Designing a nanobody against a STAS domain-containing protein

Target, a STAS domain-containing protein from Gammaproteobacteria (possibly one domain of it): MSISVTEHKSQGIVEIAVLGSFDFSLFNDFRSAYEAYVGGEYENFIINIESVEYLDSAALGMLLSMKSALGDNAEIKIEGANGFIRNILMISRFDKRFTIA

Starting nanobody (VHH): QVQLVESGGGMVQPGGSLRLSCAASGFTFSDGEQSWVRRAPGKGPEWVSDIIVIVGYIWYADSVKGRFTISRDNAKNTLYLQMNSLKPEDTALYYCARLDIPRGKVSLHWGQGTQVTVSS

Here is the predicted structure of the unmutated complex.
Amino acid sequence: MSISVTEHKSQGIVEIAVLGSFDFSLFNDFRSAYEAYVGGEYENFIINIESVEYLDSAALGMLLSMKSALGDNAEIKIEGANGFIRNILMISRFDKRFTIA
Amino acid sequence: QVQLVESGGGMVQPGGSLRLSCAASGFTFSDGEQSWVRRAPGKGPEWVSDIIVIVGYIWYADSVKGRFTISRDNAKNTLYLQMNSLKPEDTALYYCARLDIPRGKVSLHWGQGTQVTVSS
């Protein structure tokens, strides 16, 4: 399974972990993972990409669509980016919309 | 190699409109992130709008929301920026940019820019 969701209820956090290549092939699965929480009580999200070695422009758009759907009150932290992916995120100005850990 | 050529700039009065074009040539593109970026006199670059067509994502800076519209004609390989209700603070050199990440490589291309001057 390329995407898993873990709810940390005592901390109020939803963690979405991505495994493998983060690209358009995951569009429906990734949308389903966060869509359940749109308009809900959770305001803190972790996207764990420590097992992702590659992403493409579609993956960037999927992350931005998640932020848009959850709204401005949602805090989304991206964790586990390797050096190459972290560079892509910074070039794309993701540090302005996400917390890059 | 990829070339991006902006056009459609010029001088316009406040409240006027302009449509900028960015024609891509010289190379077969993969789908990617395309942007309009402007640089006002004495200031650094400001991202105005982004588009990622494959996922239906469009973004606008707060300063231009409701006045500017980004669009793309895939058949013509051309990106557009419709600018309405122009203000003096929109005066800048406007660039189009394209970011591609094929197989984990970064490919970033810029045009030479087109000047927009809004003067009362």

The site is largely helical, with hydrophobic target residues F24, F27, L60, L64, F84, I88 and I91 alongside the small S57, A58 and G61. The target also presents S21, Y54 and the charged D56, R93 and R97. The nanobody engages it mainly through CDR2 and CDR3.

Numbering is sequential along each chain, and residues below belong to the binder unless marked as the target's. All structures and binding effects here are computed predictions, not measurements.

1. Q: In CDR3, L99 lightly touches target S57, L60 and S92, while R103 grazes target Y54. What does L99Y+R103Y do? A: Predicted affinity is lower, so the starting design stays. The mutant cannot be placed reliably, leaving its contacts unknown. Tyrosine may be too bulky at 99, or the arginine may be missed.

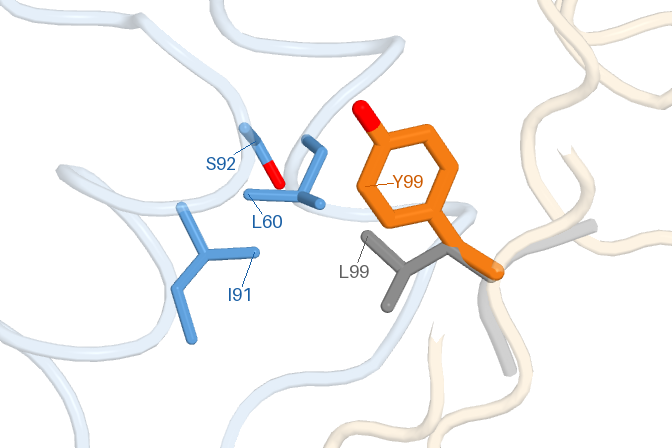
L99Y beside target L60, I91 and S92, with the old side chain gray, the new one orange and target residues blue. Each close-up shows one of several predicted models, with close polar atoms joined by dashes; some don't hold up in repeat predictions, and the text doesn't count them.

2. Q: S30 in CDR1 has no consistent contact, and K105 in CDR3 brushes target F84. How does S30N+K105T fare? A: The predicted effect is positive, and this becomes the best design so far. N30 still lacks a steady partner and T105 still only brushes target F84, so the contacts do not explain the gain.

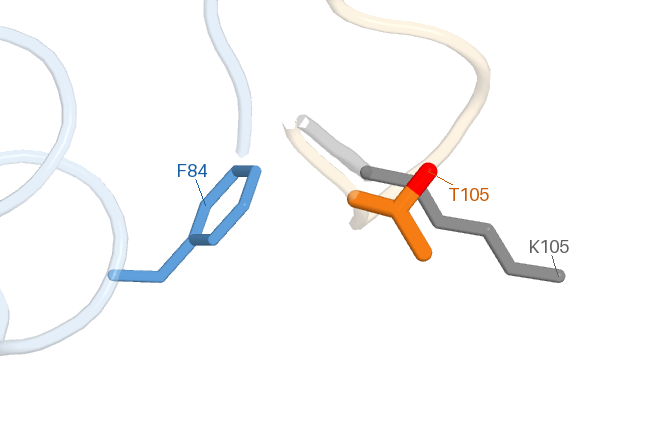
K105T beside target F84.

3. Q: D31 in CDR1 has a backbone hydrogen bond with target S57. L99 grazes target L60, I91 and S92, and I101 in CDR3 rests against target D56, S57, L60 and I88. What follows from D31S+L99I+I101V? A: The modelled interaction gets much weaker, and the mutant is dropped. No dependable binding geometry emerges. Valine may underfill the space at 101, though the other replacements could share the blame.

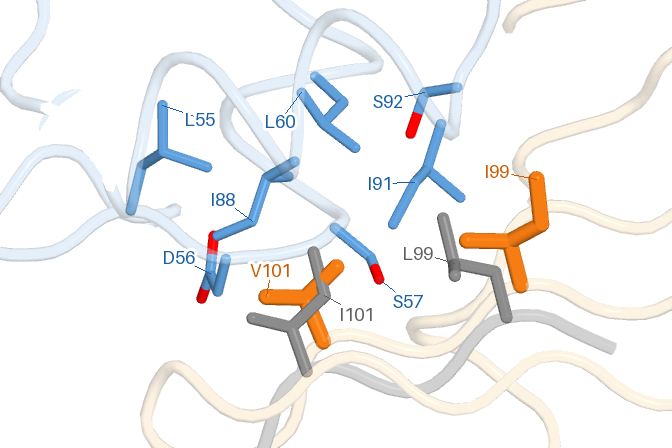
I101V+L99I with target D56, S57, L60, I88, I91 and S92.

4. Q: In CDR2, Y57 lies against target L64 and hydrogen-bonds to target R97, while W59 skims target R93 and R97. T105 brushes target F84. What is the effect of Y57T+W59E+T105W? A: It is predicted to be strongly deleterious and is not kept. The new contacts are uncertain. Losing the CDR2 aromatic rings plausibly costs more than a glutamate near the target's arginines can repay.

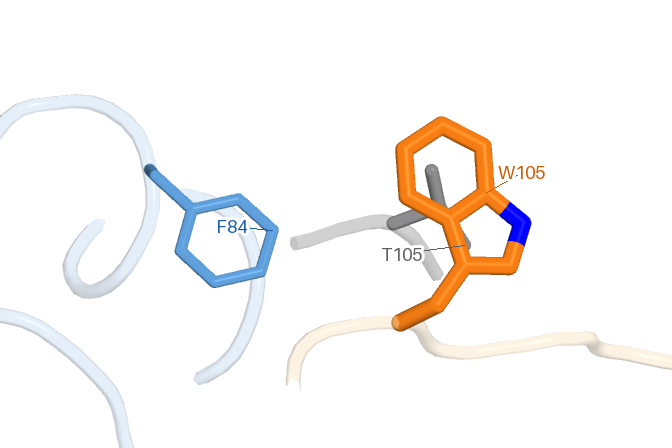
T105W near target F84, with the mutant overlaid on the earlier design's pose.

5. Q: D31 has its backbone hydrogen bond with target S57, D50 in CDR2 forms salt bridges with target R93 and R97, and G104 in CDR3 grazes target Y54 and F84. What happens with D31E+D50Y+G104T? A: Predicted affinity is far lower, so the mutant is set aside. Its position on the target is unresolved. A likely contributor is that neutral tyrosine cannot reproduce the charge pairing of D50.

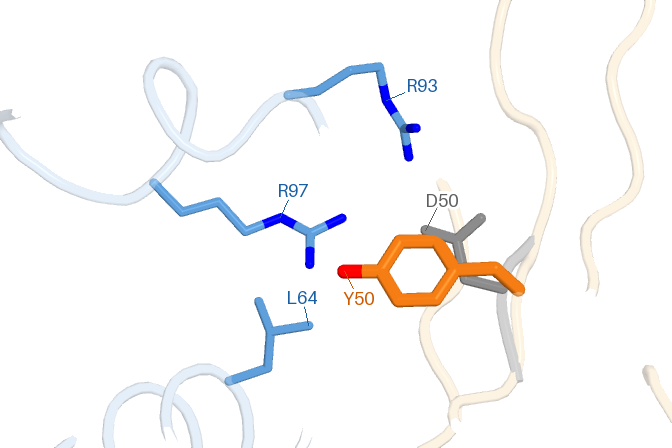
D50Y near target L64, R93 and R97, with the mutant overlaid on the earlier design's pose.

6. Q: In CDR3, P102 and S107 have no lasting contacts, and G104 grazes target Y54 and F84. How does P102T+G104H+S107T compare? A: The modelled interaction gets much stronger, making this the best design so far. T102 lightly touches target Y54 and F84, H104 brushes target F84, and T107 has no steady partner. Elsewhere, I101 gains contact with target Y54 and V106 with target N87, while the backbone hydrogen bond with target S57 passes from D31 to E33. Replacing proline and glycine may reshape the loop and seat its hydrophobic residues better, but no single replacement can be credited.

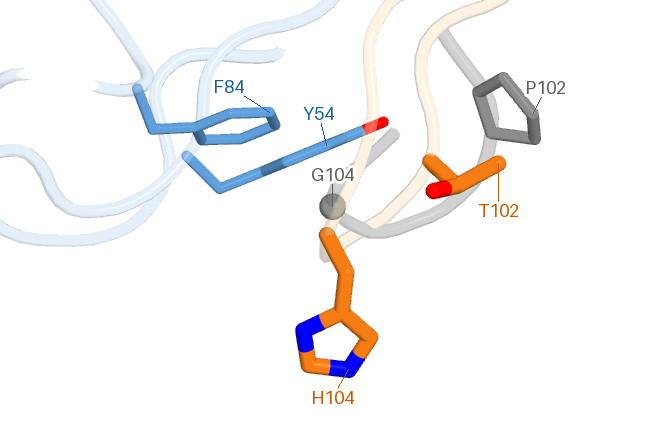
G104H+P102T beside target Y54 and F84.

7. Q: V55 in CDR2 nestles against target F24, F27, A58 and G61. Y57 meets target L64 and R97, and V106 sits on target N87, I88 and I91. What does V55Y+Y57W+V106I do? A: It is predicted to impair binding severely and is discarded. The complex cannot be modelled with confidence. Each side chain grows, which may overcrowd closely fitted surfaces.

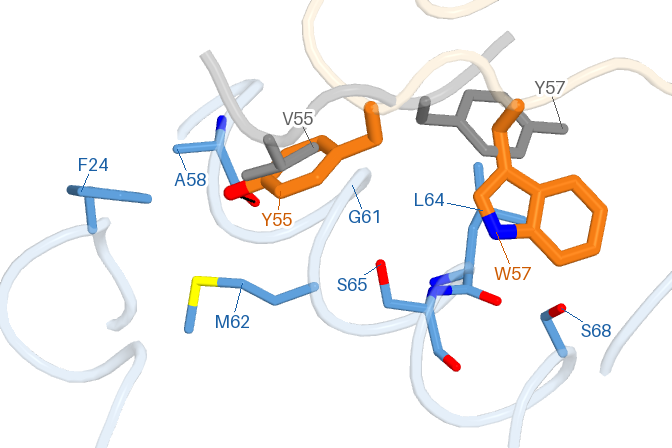
V55Y+Y57W with target F24, A58, G61 and L64.

8. Q: G32 in CDR1 just reaches target S57, and I101 presses against target Y54, D56 and I88. What comes of G32R+I101L? A: The predicted effect is strongly negative, and neither replacement is kept. R32 only grazes target S57, while L101 trades target Y54 for target S57. E33 loses its hydrogen bond, I52 in CDR2 leaves target L60, and V106 leaves target N87. Such scattered losses suggest that arginine's bulk or leucine's different branching shifts the binder.

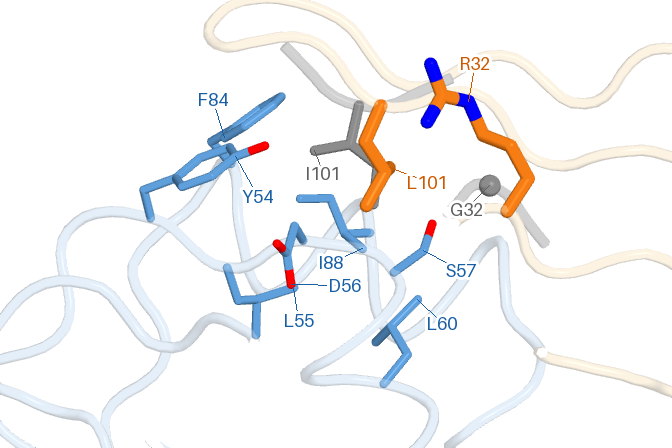
I101L+G32R with target Y54, D56, S57, L60 and I88.

9. Q: E33 in CDR1 has a backbone hydrogen bond with target S57, I52 contacts target S57 and L60, and V55 meets target F24, F27, A58 and G61. How does E33Y+I52M+V55F fare? A: Predicted affinity is lower, and the best design so far stands. Y33 lies against target S92 without the hydrogen bond, M52 exchanges target L60 for target G61, and F55 adds target M62. I101 gains target S57, but I54 in CDR2 loses target F24 and A58, and V106 loses target N87. The larger residues may win contacts by displacing their neighbours.

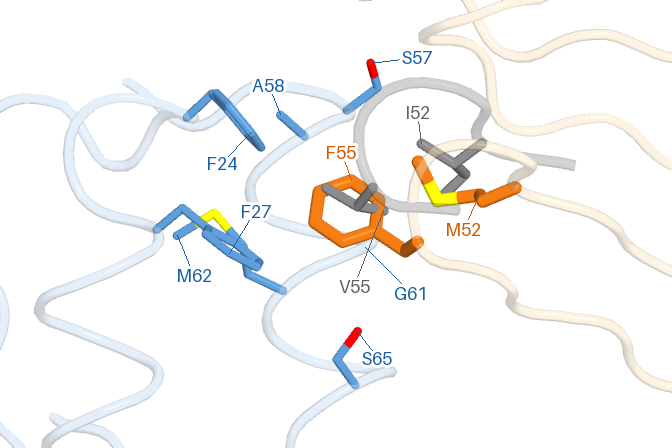
V55F+I52M with target F24, F27, S57, G61 and M62.

10. Q: Y57 engages target L64 and R97, and I101 meets target Y54, D56 and I88. R103 now hydrogen-bonds to target S21 and leans on target Y54. What about Y57R+I101W+R103A? A: This mutant is predicted to be highly deleterious and is dropped. It has no trustworthy placement. Arginine at 57 could repel target R97, tryptophan may not fit, and alanine cannot supply a side-chain hydrogen bond.

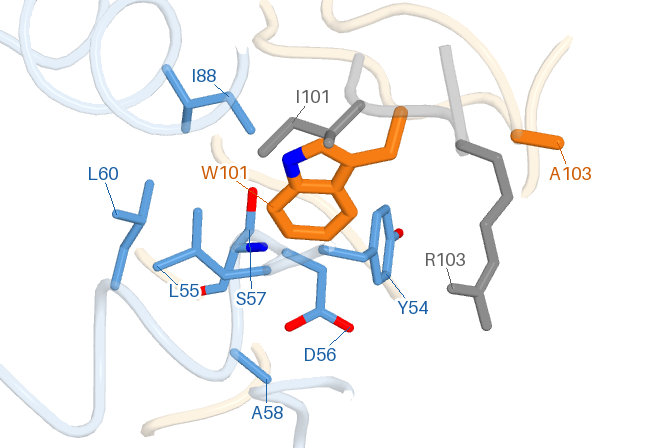
I101W+R103A near target Y54, D56 and I88, with the mutant overlaid on the earlier design's pose.

11. Q: V55 occupies the patch around target F24 and F27, Y57 contacts target L64 and R97, and R103 contacts target S21 and Y54. What does V55T+Y57S+R103Y bring? A: The modelled interaction gets far weaker, so nothing carries forward. New contacts cannot be assigned. Threonine resembles valine in shape but may bury a hydroxyl unfavorably, and serine probably lacks the reach of Y57.

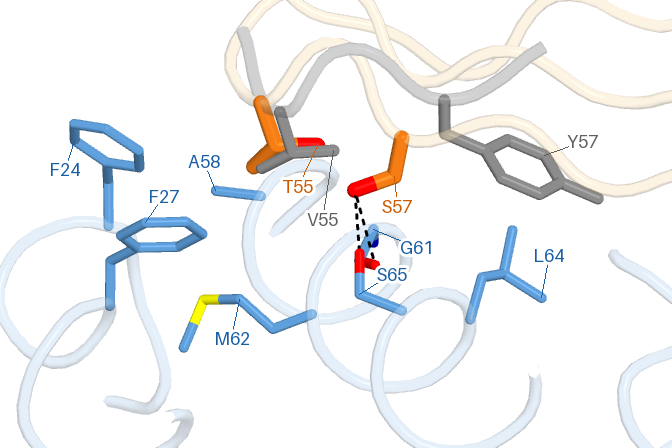
V55T+Y57S with target F24, F27, A58, G61 and L64.

12. Q: R103 bonds to target S21 and lies along target Y54, while H104 brushes target F84. What is the result of R103P+H104G? A: The predicted effect is negative, and the mutant is not retained. P103 keeps target Y54 but lacks the hydrogen bond, G104 still brushes target F84, and V106 loses target N87. The missing bond or an altered loop shape could be responsible.

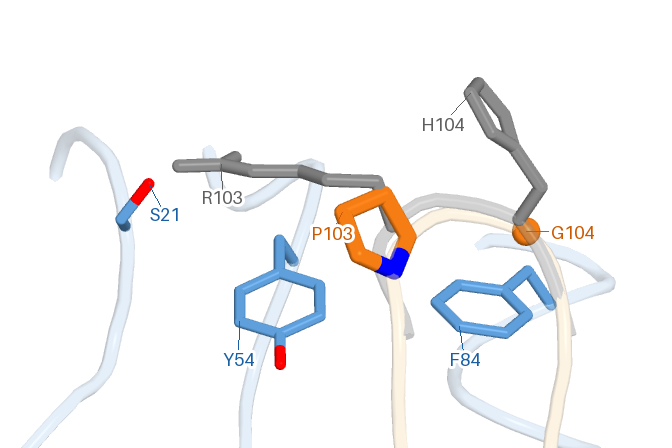
R103P+H104G with target S21, Y54 and F84.

13. Q: Y57 rests on target L64 and bonds to target R97, T102 skims target Y54 and F84, and R103 engages target S21 and Y54. How does Y57F+T102G+R103P compare? A: It is predicted to impair binding and is left behind. F57 keeps target L64, while G102 and P103 only graze target Y54 and F84. The hydrogen bonds to target R97 and S21 are gone, suggesting that these polar contacts matter, though neither is tested alone.

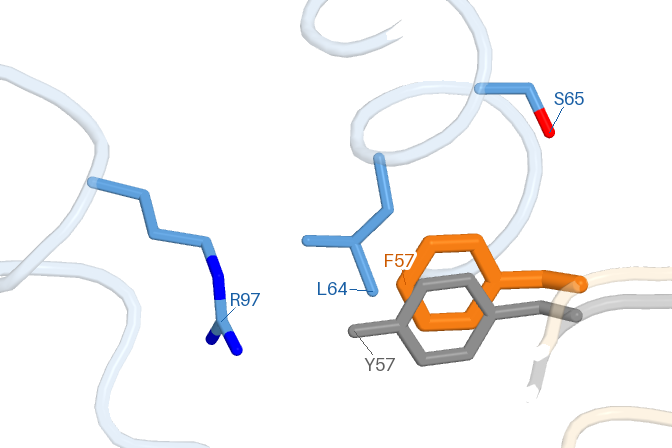
Y57F beside target L64, S65 and R97.

14. Q: D31 now just grazes target S57. I101 contacts target Y54, D56 and I88, and V106 contacts target N87, I88 and I91. What happens with D31H+I101L+V106F? A: Predicted affinity is much lower, and the best design so far is unchanged. The binding geometry is unclear. I101L also appears in mutant 8, hinting that isoleucine's shape matters, although phenylalanine at 106 could be too large.

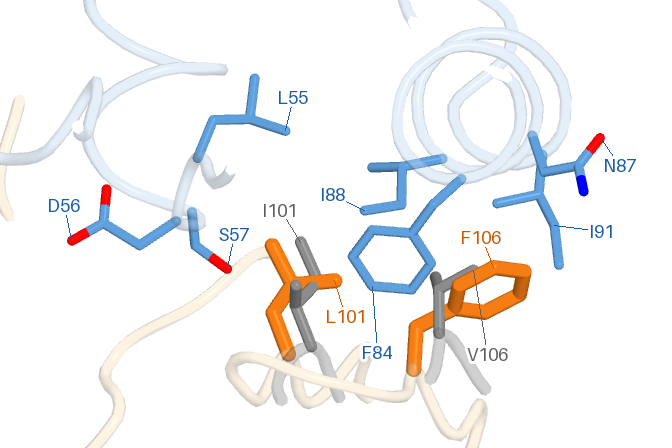
I101L+V106F with target D56, F84, N87, I88 and I91.

15. Q: I54 lies against target F24 and A58, H104 brushes target F84, and V106 sits on target N87, I88 and I91. What does I54V+H104R+V106P do? A: The mutant is predicted to be markedly deleterious and is discarded. V54 and R104 keep their predecessors' contacts, and P106 even adds target F84. However, E33 loses its bond with target S57, and I101 loses target Y54. Proline's constrained backbone or the new charge may disturb CDR3.

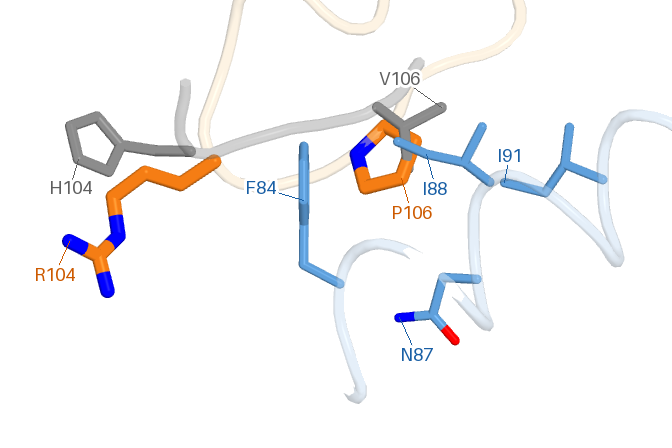
V106P+H104R with target F84, N87, I88 and I91.

16. Q: I101 meets target Y54, D56 and I88, T102 skims target Y54 and F84, and R103 engages target S21 and Y54. What follows from I101W+T102V+R103L? A: The modelled interaction gets much weaker, so the mutant is dropped. W101 spreads over target L55, D56, S57, L60 and I88, V102 has no steady partner, and L103 only grazes target F84. E33 loses its hydrogen bond, and V106 loses target N87. The broad ring apparently cannot compensate for this segment's withdrawal from target S21 and Y54.

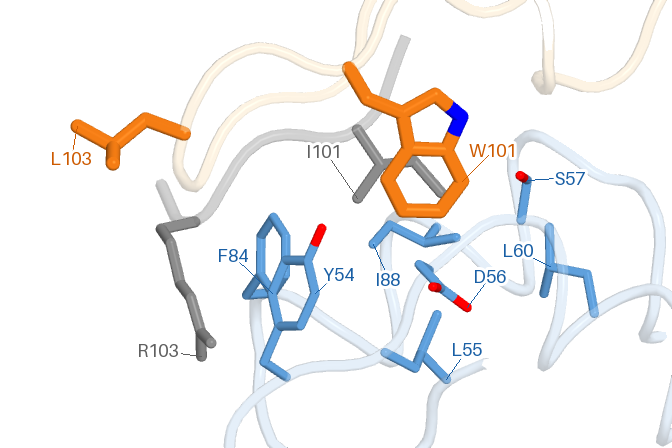
I101W+R103L with target Y54, L55, D56, L60, F84 and I88.

17. Q: G32 lightly touches target S57, E33 has a backbone hydrogen bond with the same serine, and I54 contacts target F24 and A58. How does G32D+E33M+I54V fare? A: It is predicted to improve binding and becomes the best design so far. D32, M33 and V54 all preserve the earlier contacts, which therefore do not explain the gain. I54V is tolerated here, suggesting that its companions caused the loss in mutant 15.

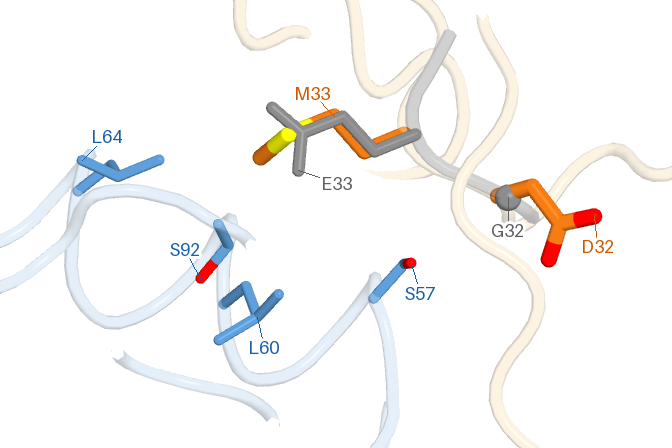
E33M+G32D with target S57, L60, L64 and S92.

The best design overall is mutant 17: QVQLVESGGGMVQPGGSLRLSCAASGFTFNDDMQSWVRRAPGKGPEWVSDIIVVVGYIWYADSVKGRFTISRDNAKNTLYLQMNSLKPEDTALYYCARLDITRHTVTLHWGQGTQVTVSS

It carries S30N+G32D+E33M+I54V+P102T+G104H+K105T+S107T. Its predicted affinity is far higher than the starting design's, and its interface is modelled with confidence.

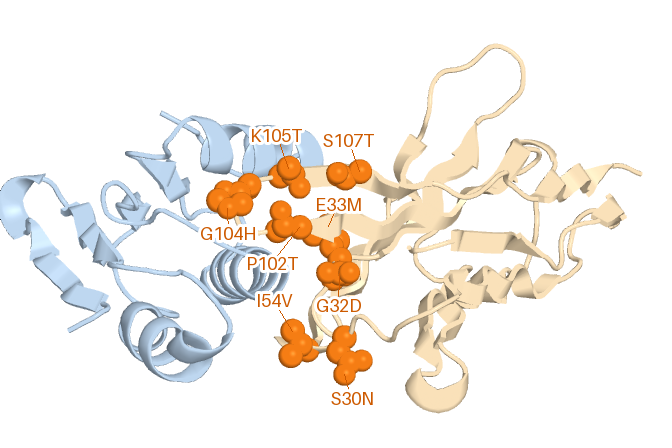
The whole final complex, with the target pale blue, the binder pale orange and side chains that differ from the start as orange spheres.

What does this target want from a binder? Replacements always come in groups here, so preferences at single positions are inferences. In CDR2, the predictions favor compact aliphatic residues: I52 against target L60, with valine or isoleucine at 54 and valine at 55 around target F24 and A58. They favor acidic D50 opposite target R93 and R97, flanked by framework W47 and CDR2 W59. Y57 offers both a ring for target L64 and a hydroxyl for target R97.

In CDR3, they favor I101 against target Y54, D56 and I88, V106 on target N87, I88 and I91, and L108 beside target I91. A long hydrogen-bond donor, R103, reaches target S21, and T102, H104 and T107 are favored as a set despite little direct contact. In CDR1, glutamate or methionine at 33 supports the backbone bond with target S57, while D31 remains a possible liability near the like-charged target D56.

The predictions disfavor combinations that put bulky aromatics at 55, 101 or 106, reshape I101, neutralize D50, or remove the hydrogen-bonding groups of Y57 and R103. They favor preserving the fit across the whole site over enlarging one residue's footprint.